# Residue replacements in a nanobody against an ASCH domain-containing protein

The target is an ASCH domain-containing protein from Eubacteriales.

Target sequence: MDGLIIKKKWLDLIVNGKKTIEIRGSDTKKEGEKIYLLESGTHKIVATAVISATYPISCSDWSEEREEHCVDISYSDLKKRYKTPYAWVLSDVTPIKDIWYYKHPQGAVIWVKNVEVVNKN

Starting nanobody, numbered sequentially along the chain: QVQLVESGGGLVQAGGSLRLSCGASGTISRFFRMGWYRQASGKQRELVASILNDGGTTYADSVKGRFTISRDNAKNTVYLQMNSLKPEDTAVYYCKAVEYSSGGPYRYWGQGTQVTVSS

Modelled complex:
């Protein structure tokens, strides 16, 4: 099962149900797949989720879905970061109650393929 | 075509209660998200509450503990129970529904129902 690397700030909002749309710079082919949510920098496996939809996010979508993406910047500023920003809709977010770690592959920044769960402490 | 129809608005005294409902008509699939927004005169429309198809809810801080959102997935209907109403809750309340498919989000709005809370 693959894992998506997310900064703790955003991952906390996803796990508590406030953030349902993750913003990325490209589409993904993993729509419909169950994935791990991986905390950036700590190598923790925090939850599982499904990417239930993806779409290029427009200026009107950005305004209409502020509560869902939780990102407090203008669409103009978003476009400075991403030529074509995408919304990845997350559903079935299930927190992992134990403390799980994964082996972080060198050079992984977005995806970890075939997440290797290492021993819990 | 999907049409959202709100009902349950009206005039109520402060401290009172109202229950809003919003039903979908036409050819519909089960919505990913349904919710309530409100717009007071001269103000921007704001989120009041939303509910996901999995039951997850979100509330505006100003209504937490007083308002409860719920949904009946079999009827594609969403409800807003409003208790301990205050004059600042006076607004037009709009139902919103969202579905996702390939090609992007599809968003639907109701025409609104007036809620007036008198002191």
């Amino acid at each position: 099962m693959d894992g998506l690397i997310i900064k703790k700030k955003w991952l906390d909002l996803i796990v508590n149900g406030k953030k349902t749309i993750e913003i990325r710079g490209s589409d993904t082919k993993k729509e419909g797949e169950k994935i791990y949510l991986l905390e950036s920098g700590t190598h923790k496996i925090v939850a599982t989720a499904v990417i239930s939809a993806t779409y290029p996010i427009s200026c009107s979508d950005w305004s209409e879905e502020r509560e869902e993406h939780c990102v407090d910047i203008s669409y103009s500023d978003l476009k400075k970061r991403y030529k074509t920003p995408y919304a990845w809709v997350l559903s079935d977010v299930t927190p992992i109650k134990d403390i799980w770690y994964y082996k972080h592959p060198q050079g992984a920044v977005i995806w970890v393929k075939n997440v290797e769960v290492v021993n819990k402490n | 075509q999907v049409q959202l129809v709100e009902s349950g608005g009206g005039l109520v005294q402060a401290g009172g209660s109202l229950r809003l409902s919003c039903g979908a008509s036409g050819t519909i699939s089960r919505f990913f998200r349904m919710g309530w927004y409100r717009q007071a005169s001269g103000k921007q429309r704001e989120l009041v509450a939303s509910i996901l198809n999995d039951g997850g809810t979100t509330y505006a801080d100003s209504v937490k503990g007083r308002f409860t959102i719920s949904r009946d997935n079999a009827k594609n209907t969403v409800y807003l129970q409003m208790n301990s109403l205050k004059p600042e809750d006076t607004a037009v309340y709009y139902c919103k529904a969202v579905e996702y498919s390939s090609g992007g989000p599809y968003r639907y709005w109701g025409q609104g129902t007036q809620v007036t809370v008198s002191s």

All structures and binding outcomes here are predictions from a modeled interface, not measurements.

## D54A, K96N and R107E

In the starting nanobody, the first template, D54 of CDR2 lies near the like-charged target D92. In CDR3, K96 forms a salt bridge and a backbone hydrogen bond with target E64, while R107 rests against target D61 and E64 and pairs with the charges of D61 and E65. With all three replaced, predicted affinity decreases sharply, and the template is kept. No reliable binding mode emerges. Losing positive charges beside an acidic helix plausibly outweighs any relief at position 54, although the effects cannot be separated.

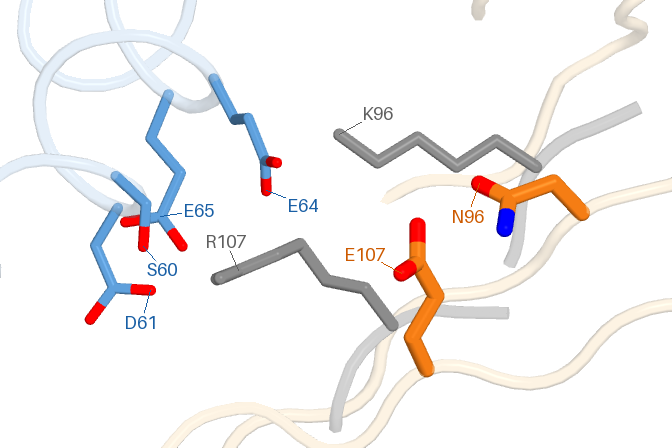
R107E and K96N beside target S60, D61, E64 and E65, with old side chains gray, new ones orange and target residues blue. Each close-up shows one of several predicted models, with close polar atoms joined by dashes; the description keeps to bonds found in a majority of the models.

## F32N

F32 in CDR1 lies against V89 and S91 of a target strand. Its replacement by asparagine is computed to be unfavorable, so phenylalanine stays. The variant cannot be placed with confidence, perhaps because a small amide covers the strand less well than a ring.

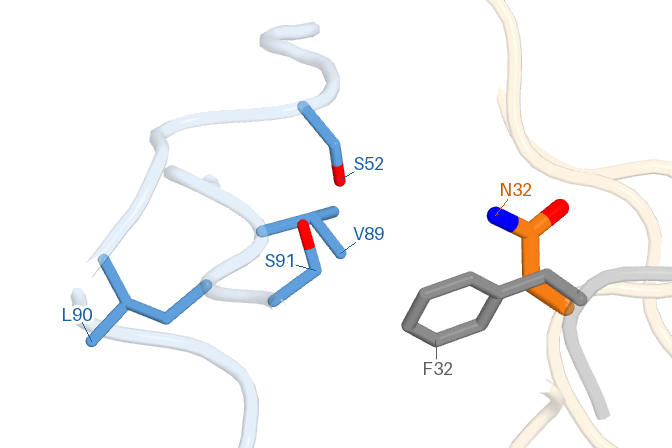
F32N beside target S52, V89, L90 and S91.

## G104D

G104 in CDR3, which only grazes target Y55, becomes aspartate. The variant is predicted to bind far worse and is set aside. Its pose is uncertain; the added negative charge may be repelled by the acidic surface that CDR3 faces.

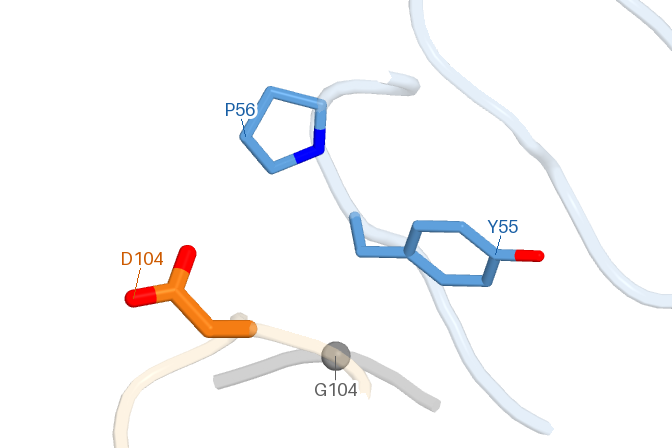
G104D near target Y55 and P56.

## G56T

Threonine replaces G56, a CDR2 residue with no persistent target contact. Predicted affinity increases greatly, and this variant becomes the template. T56 itself only brushes target N16 and G17. Elsewhere, binder F32 gains contact with target T20, binder T58 meets target G17, and binder K96 forms a salt bridge to target E68, while binder R33 loses its hydrogen bond to target T20. The branched residue may act indirectly, restraining CDR2 and adjusting how the nanobody sits.

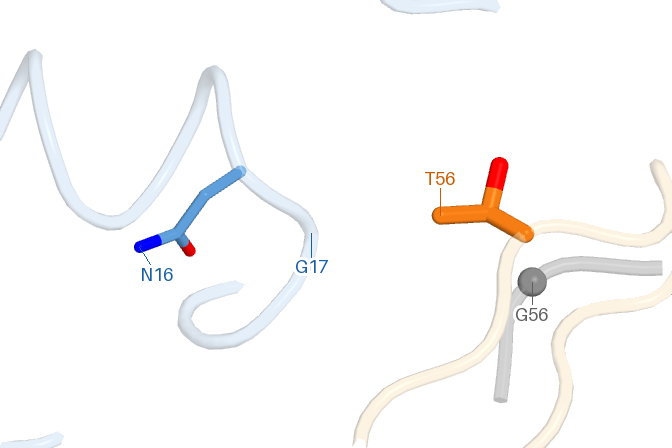
G56T near target N16 and G17.

## R107G

Binder R107 lies along target D61, E64 and E65, with salt bridges to D61 and E65. Glycine here is far inferior by the score, and the template stands. No dependable pose remains, probably because nothing at this position can now reach the carboxylates.

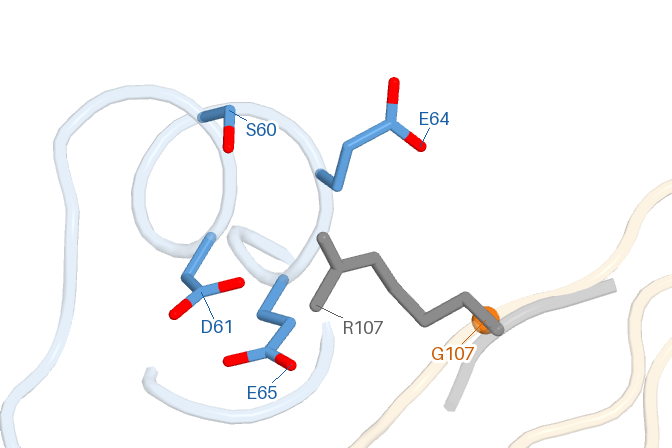
R107G, laid onto the template's pose, with target S60, D61, E64 and E65.

## F32W, K96E and P105H

Binder F32 contacts target T20, V89 and S91; binder K96 engages the backbone of target E64 and the charge of E68; and P105 in CDR3 rests on target Y55. Replacing them together is computed to be strongly unfavorable, and the variant is dropped. Its placement is unresolved. Charge reversal at 96 could contribute, but either larger ring could also fit poorly.

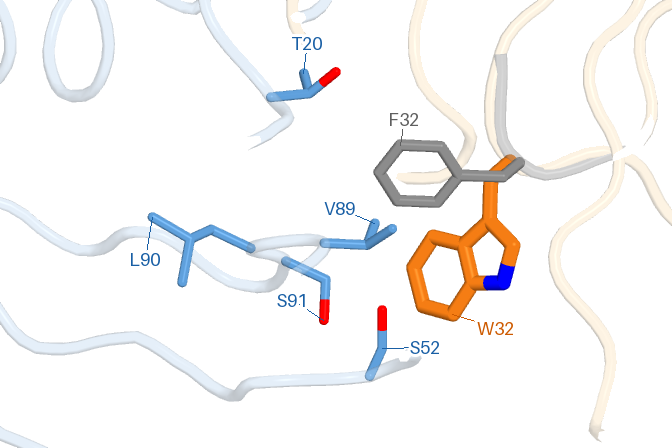
F32W, superimposed on the template's pose, with target T20, S52, V89, L90 and S91.

## P105K

Lysine takes the place of binder P105, which sits against target Y55. Predicted affinity decreases steeply, so proline is retained. No convincing complex emerges, suggesting that a long, charged chain substitutes poorly for a compact nonpolar contact with the tyrosine.

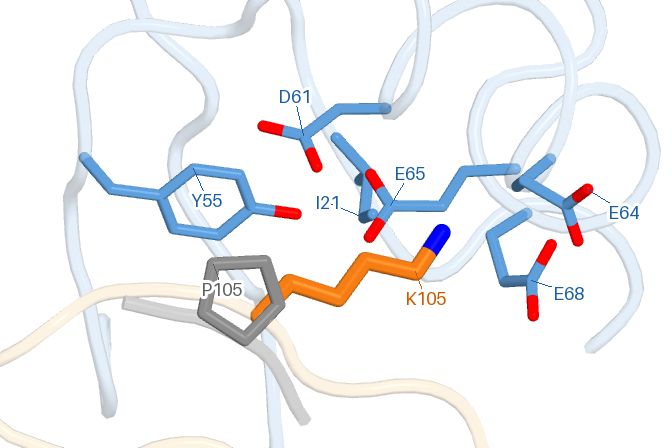
P105K, laid onto the template's pose, with target I21, Y55, D61, E64, E65 and E68.

## R33N, P105V and R107V

R33 in CDR1 lies against target E68 and forms a salt bridge with it; binder P105 and R107 meet target Y55 and the acidic helix, respectively. The triple variant is predicted to bind much worse and is not kept. It has no well-defined pose. Loss of the arginines' polar contacts is a reasonable explanation, though no replacement is isolated here.

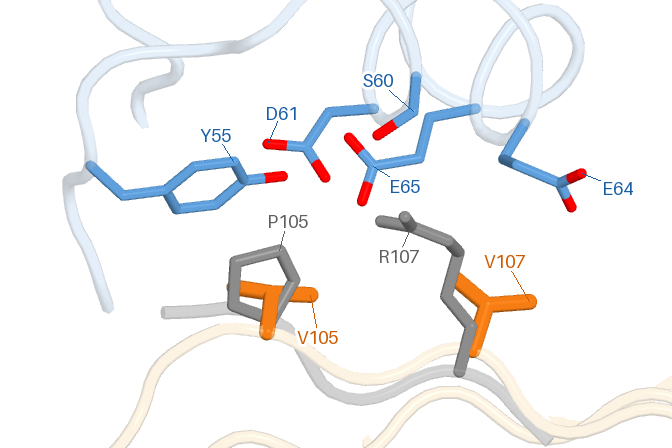
R107V and P105V, overlaid on the template's pose, with target Y55, S60, D61, E64 and E65.

## T56R, G104E and P105V

Binder T56 lightly contacts target N16 and G17, while binder G104 grazes target Y55 and binder P105 rests on it. By the score, replacing all three gives a far inferior variant, leaving the template unchanged. R56 now skims target I14, V15, G17 and V93, and binder E104 and V105 meet target Y55 much as their predecessors do. These contacts do not explain the decline; losing threonine or adding an acid at 104 could contribute.

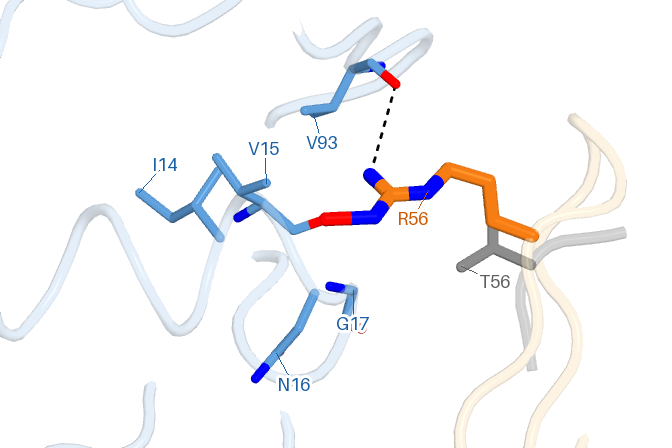
T56R near target I14, V15, N16, G17 and V93.

## R107Q

Glutamine replaces binder R107, the salt-bridge partner of target D61 and E65. Predicted affinity decreases greatly, and arginine remains. The variant settles into no clear position, possibly because the shorter, neutral amide cannot engage both carboxylates.

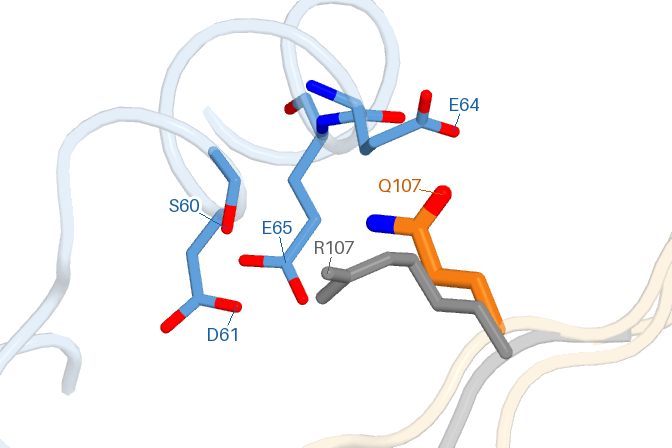
R107Q, superimposed on the template's pose, with target S60, D61, E64 and E65.

## T58V

T58 in CDR2 lies against target loop residues G17 and K18. Valine, which exchanges its hydroxyl for a methyl, is computed to be highly unfavorable and is not adopted. V58 keeps the local contacts, and binder D54 gains a hydrogen bond to the backbone of target D92. However, binder F32, K96 and R107 lose, respectively, contact with target T20, the salt bridge to E68 and close packing with E65. The hydroxyl may therefore help maintain the nanobody's orientation.

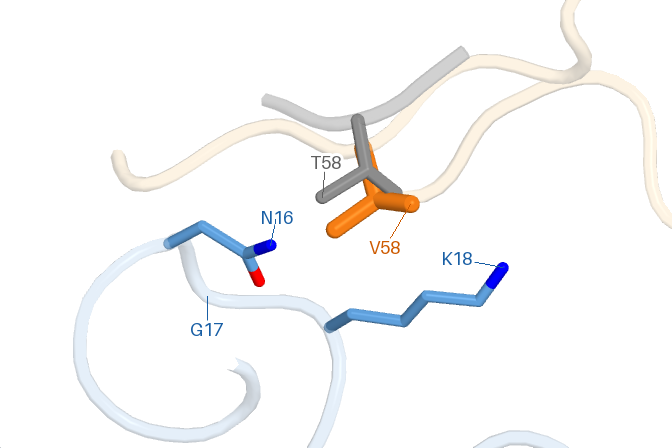
T58V beside target N16, G17 and K18.

## F32H

Histidine replaces binder F32, whose ring covers target T20, V89 and S91. The variant is predicted to bind better and becomes the template, carrying G56T with it. H32 still contacts target T20 and V89, and it hydrogen-bonds to S91 and the backbone of L90. Binder P105 gains contact with target E65, while framework W109 loses a hydrogen bond to target E64. Histidine appears to offer both ring packing and polarity, whereas asparagine offers only the latter.

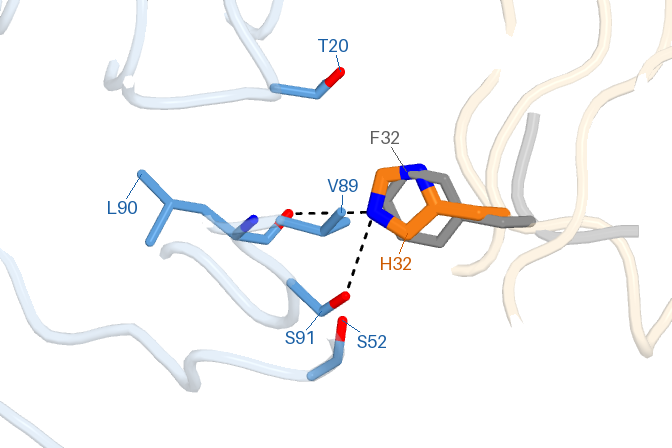
F32H beside target T20, S52, V89, L90 and S91.

## R107Y

Binder R107, which pairs with target D61 and E65 and leans on E64, becomes tyrosine. Predicted affinity is essentially unchanged, and the template keeps arginine. Y107 hydrogen-bonds to target D61 and E65 and lies against E64 and E65. Binder K96 gains packing and a salt bridge with target E64, and binder Y100 a hydrogen bond to target E65. Positive charge thus seems dispensable at 107 if a long hydrogen-bond donor reaches the acids.

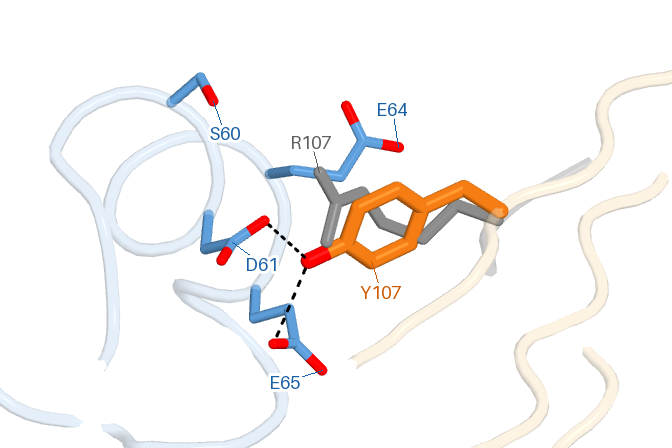
R107Y beside target S60, D61, E64 and E65.

## Y100I

Y100 in CDR3 covers target A53, Y55 and V89. Isoleucine in its place is far inferior by the score and is discarded. The binding mode becomes uncertain, which suggests that this patch needs a broad aromatic ring rather than hydrophobicity alone.

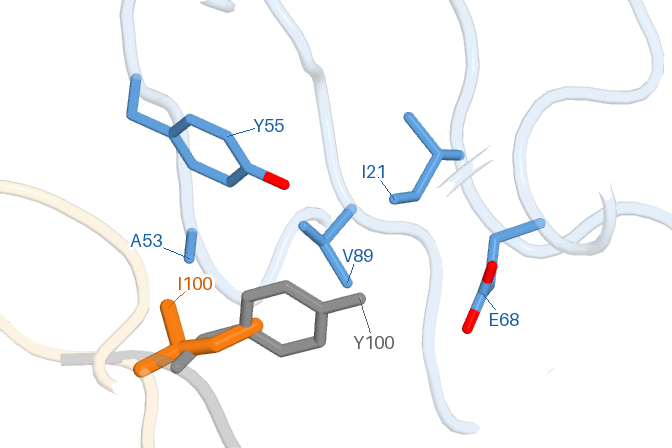
Y100I near target I21, A53, Y55, E68 and V89.

## P105V

Valine replaces binder P105, which contacts target Y55 and E65. The replacement is computed to be roughly neutral, and proline stays. V105 still rests on target Y55, though no longer on E65, so another compact nonpolar residue apparently suffices.

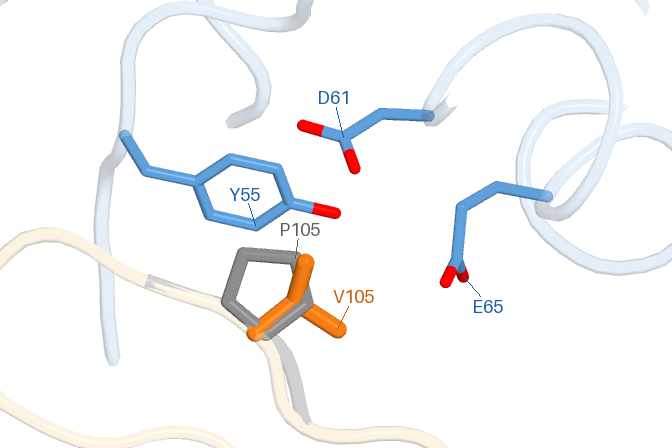
P105V beside target Y55, D61 and E65.

## H32V, D54Y and Y100E

Binder H32 engages target T20 and the V89 to S91 strand, binder D54 lies near target D92, and binder Y100 covers target A53, Y55 and V89. With all three replaced, the nanobody is predicted to bind far worse, and the template stands. No trustworthy pose results. Removing the rings at 32 and 100 is a plausible cause, but the individual contributions are unknown.

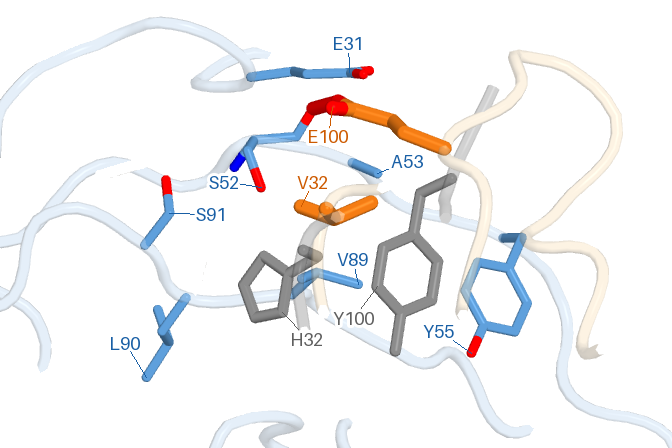
Y100E and H32V near target E31, S52, A53, Y55, V89, L90 and S91.

## N53R, G104R and R107Y

N53 in CDR2 has no lasting target contact, binder G104 grazes target Y55, and binder R107 bridges target D61 and E65. The variant replacing all three is superior by the score and becomes the template. R53 has no lasting contact either, and R104 only brushes target Y55. Binder Y107, K96 and Y100 make the new contacts seen with R107Y alone, while binder P105 leaves target E65. Since R107Y alone makes little difference, the gain probably involves one or both new arginines. Direct contacts do not explain it, but longer-range attraction to the acidic site might.

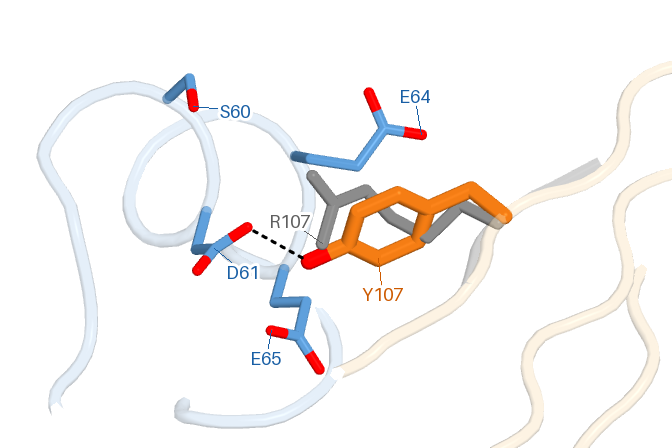
R107Y in the triple variant, beside target S60, D61, E64 and E65.

## The resulting nanobody

The best design overall carries F32H, N53R, G56T, G104R and R107Y. It is predicted to bind far better than the starting nanobody, and its interface is modeled with confidence.

Final sequence: QVQLVESGGGLVQAGGSLRLSCGASGTISRFHRMGWYRQASGKQRELVASILRDGTTTYADSVKGRFTISRDNAKNTVYLQMNSLKPEDTAVYYCKAVEYSSGRPYYYWGQGTQVTVSS

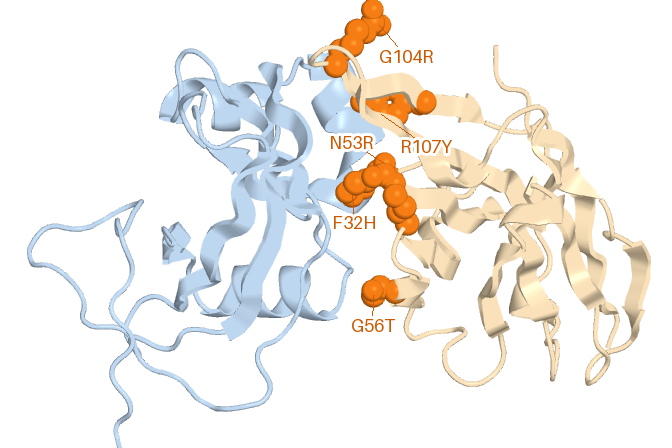
The final complex, with the target pale blue, the nanobody pale orange and the replaced side chains as orange spheres.

The predictions favor a binder that meets the target's acidic D61, E64, E65 and E68 with positive charges and hydrogen-bond donors: arginine at 33, lysine at 96, and arginine or tyrosine at 107. Against the target's strands, they favor tyrosine at 100, compact nonpolar proline or valine at 105, and a polar ring, histidine, at 32. Beside target N16 to K18, they favor threonine at binder positions 56 and 58. Arginines at 53 and 104 are supported only in combination with Y107, and the evidence for 33 and 96 also comes from combined replacements. The choices to avoid, by these predictions, are added acids in CDR3, shorter side chains at 107, lysine at 105, valine at 58, and loss of the ring at 32 or 100.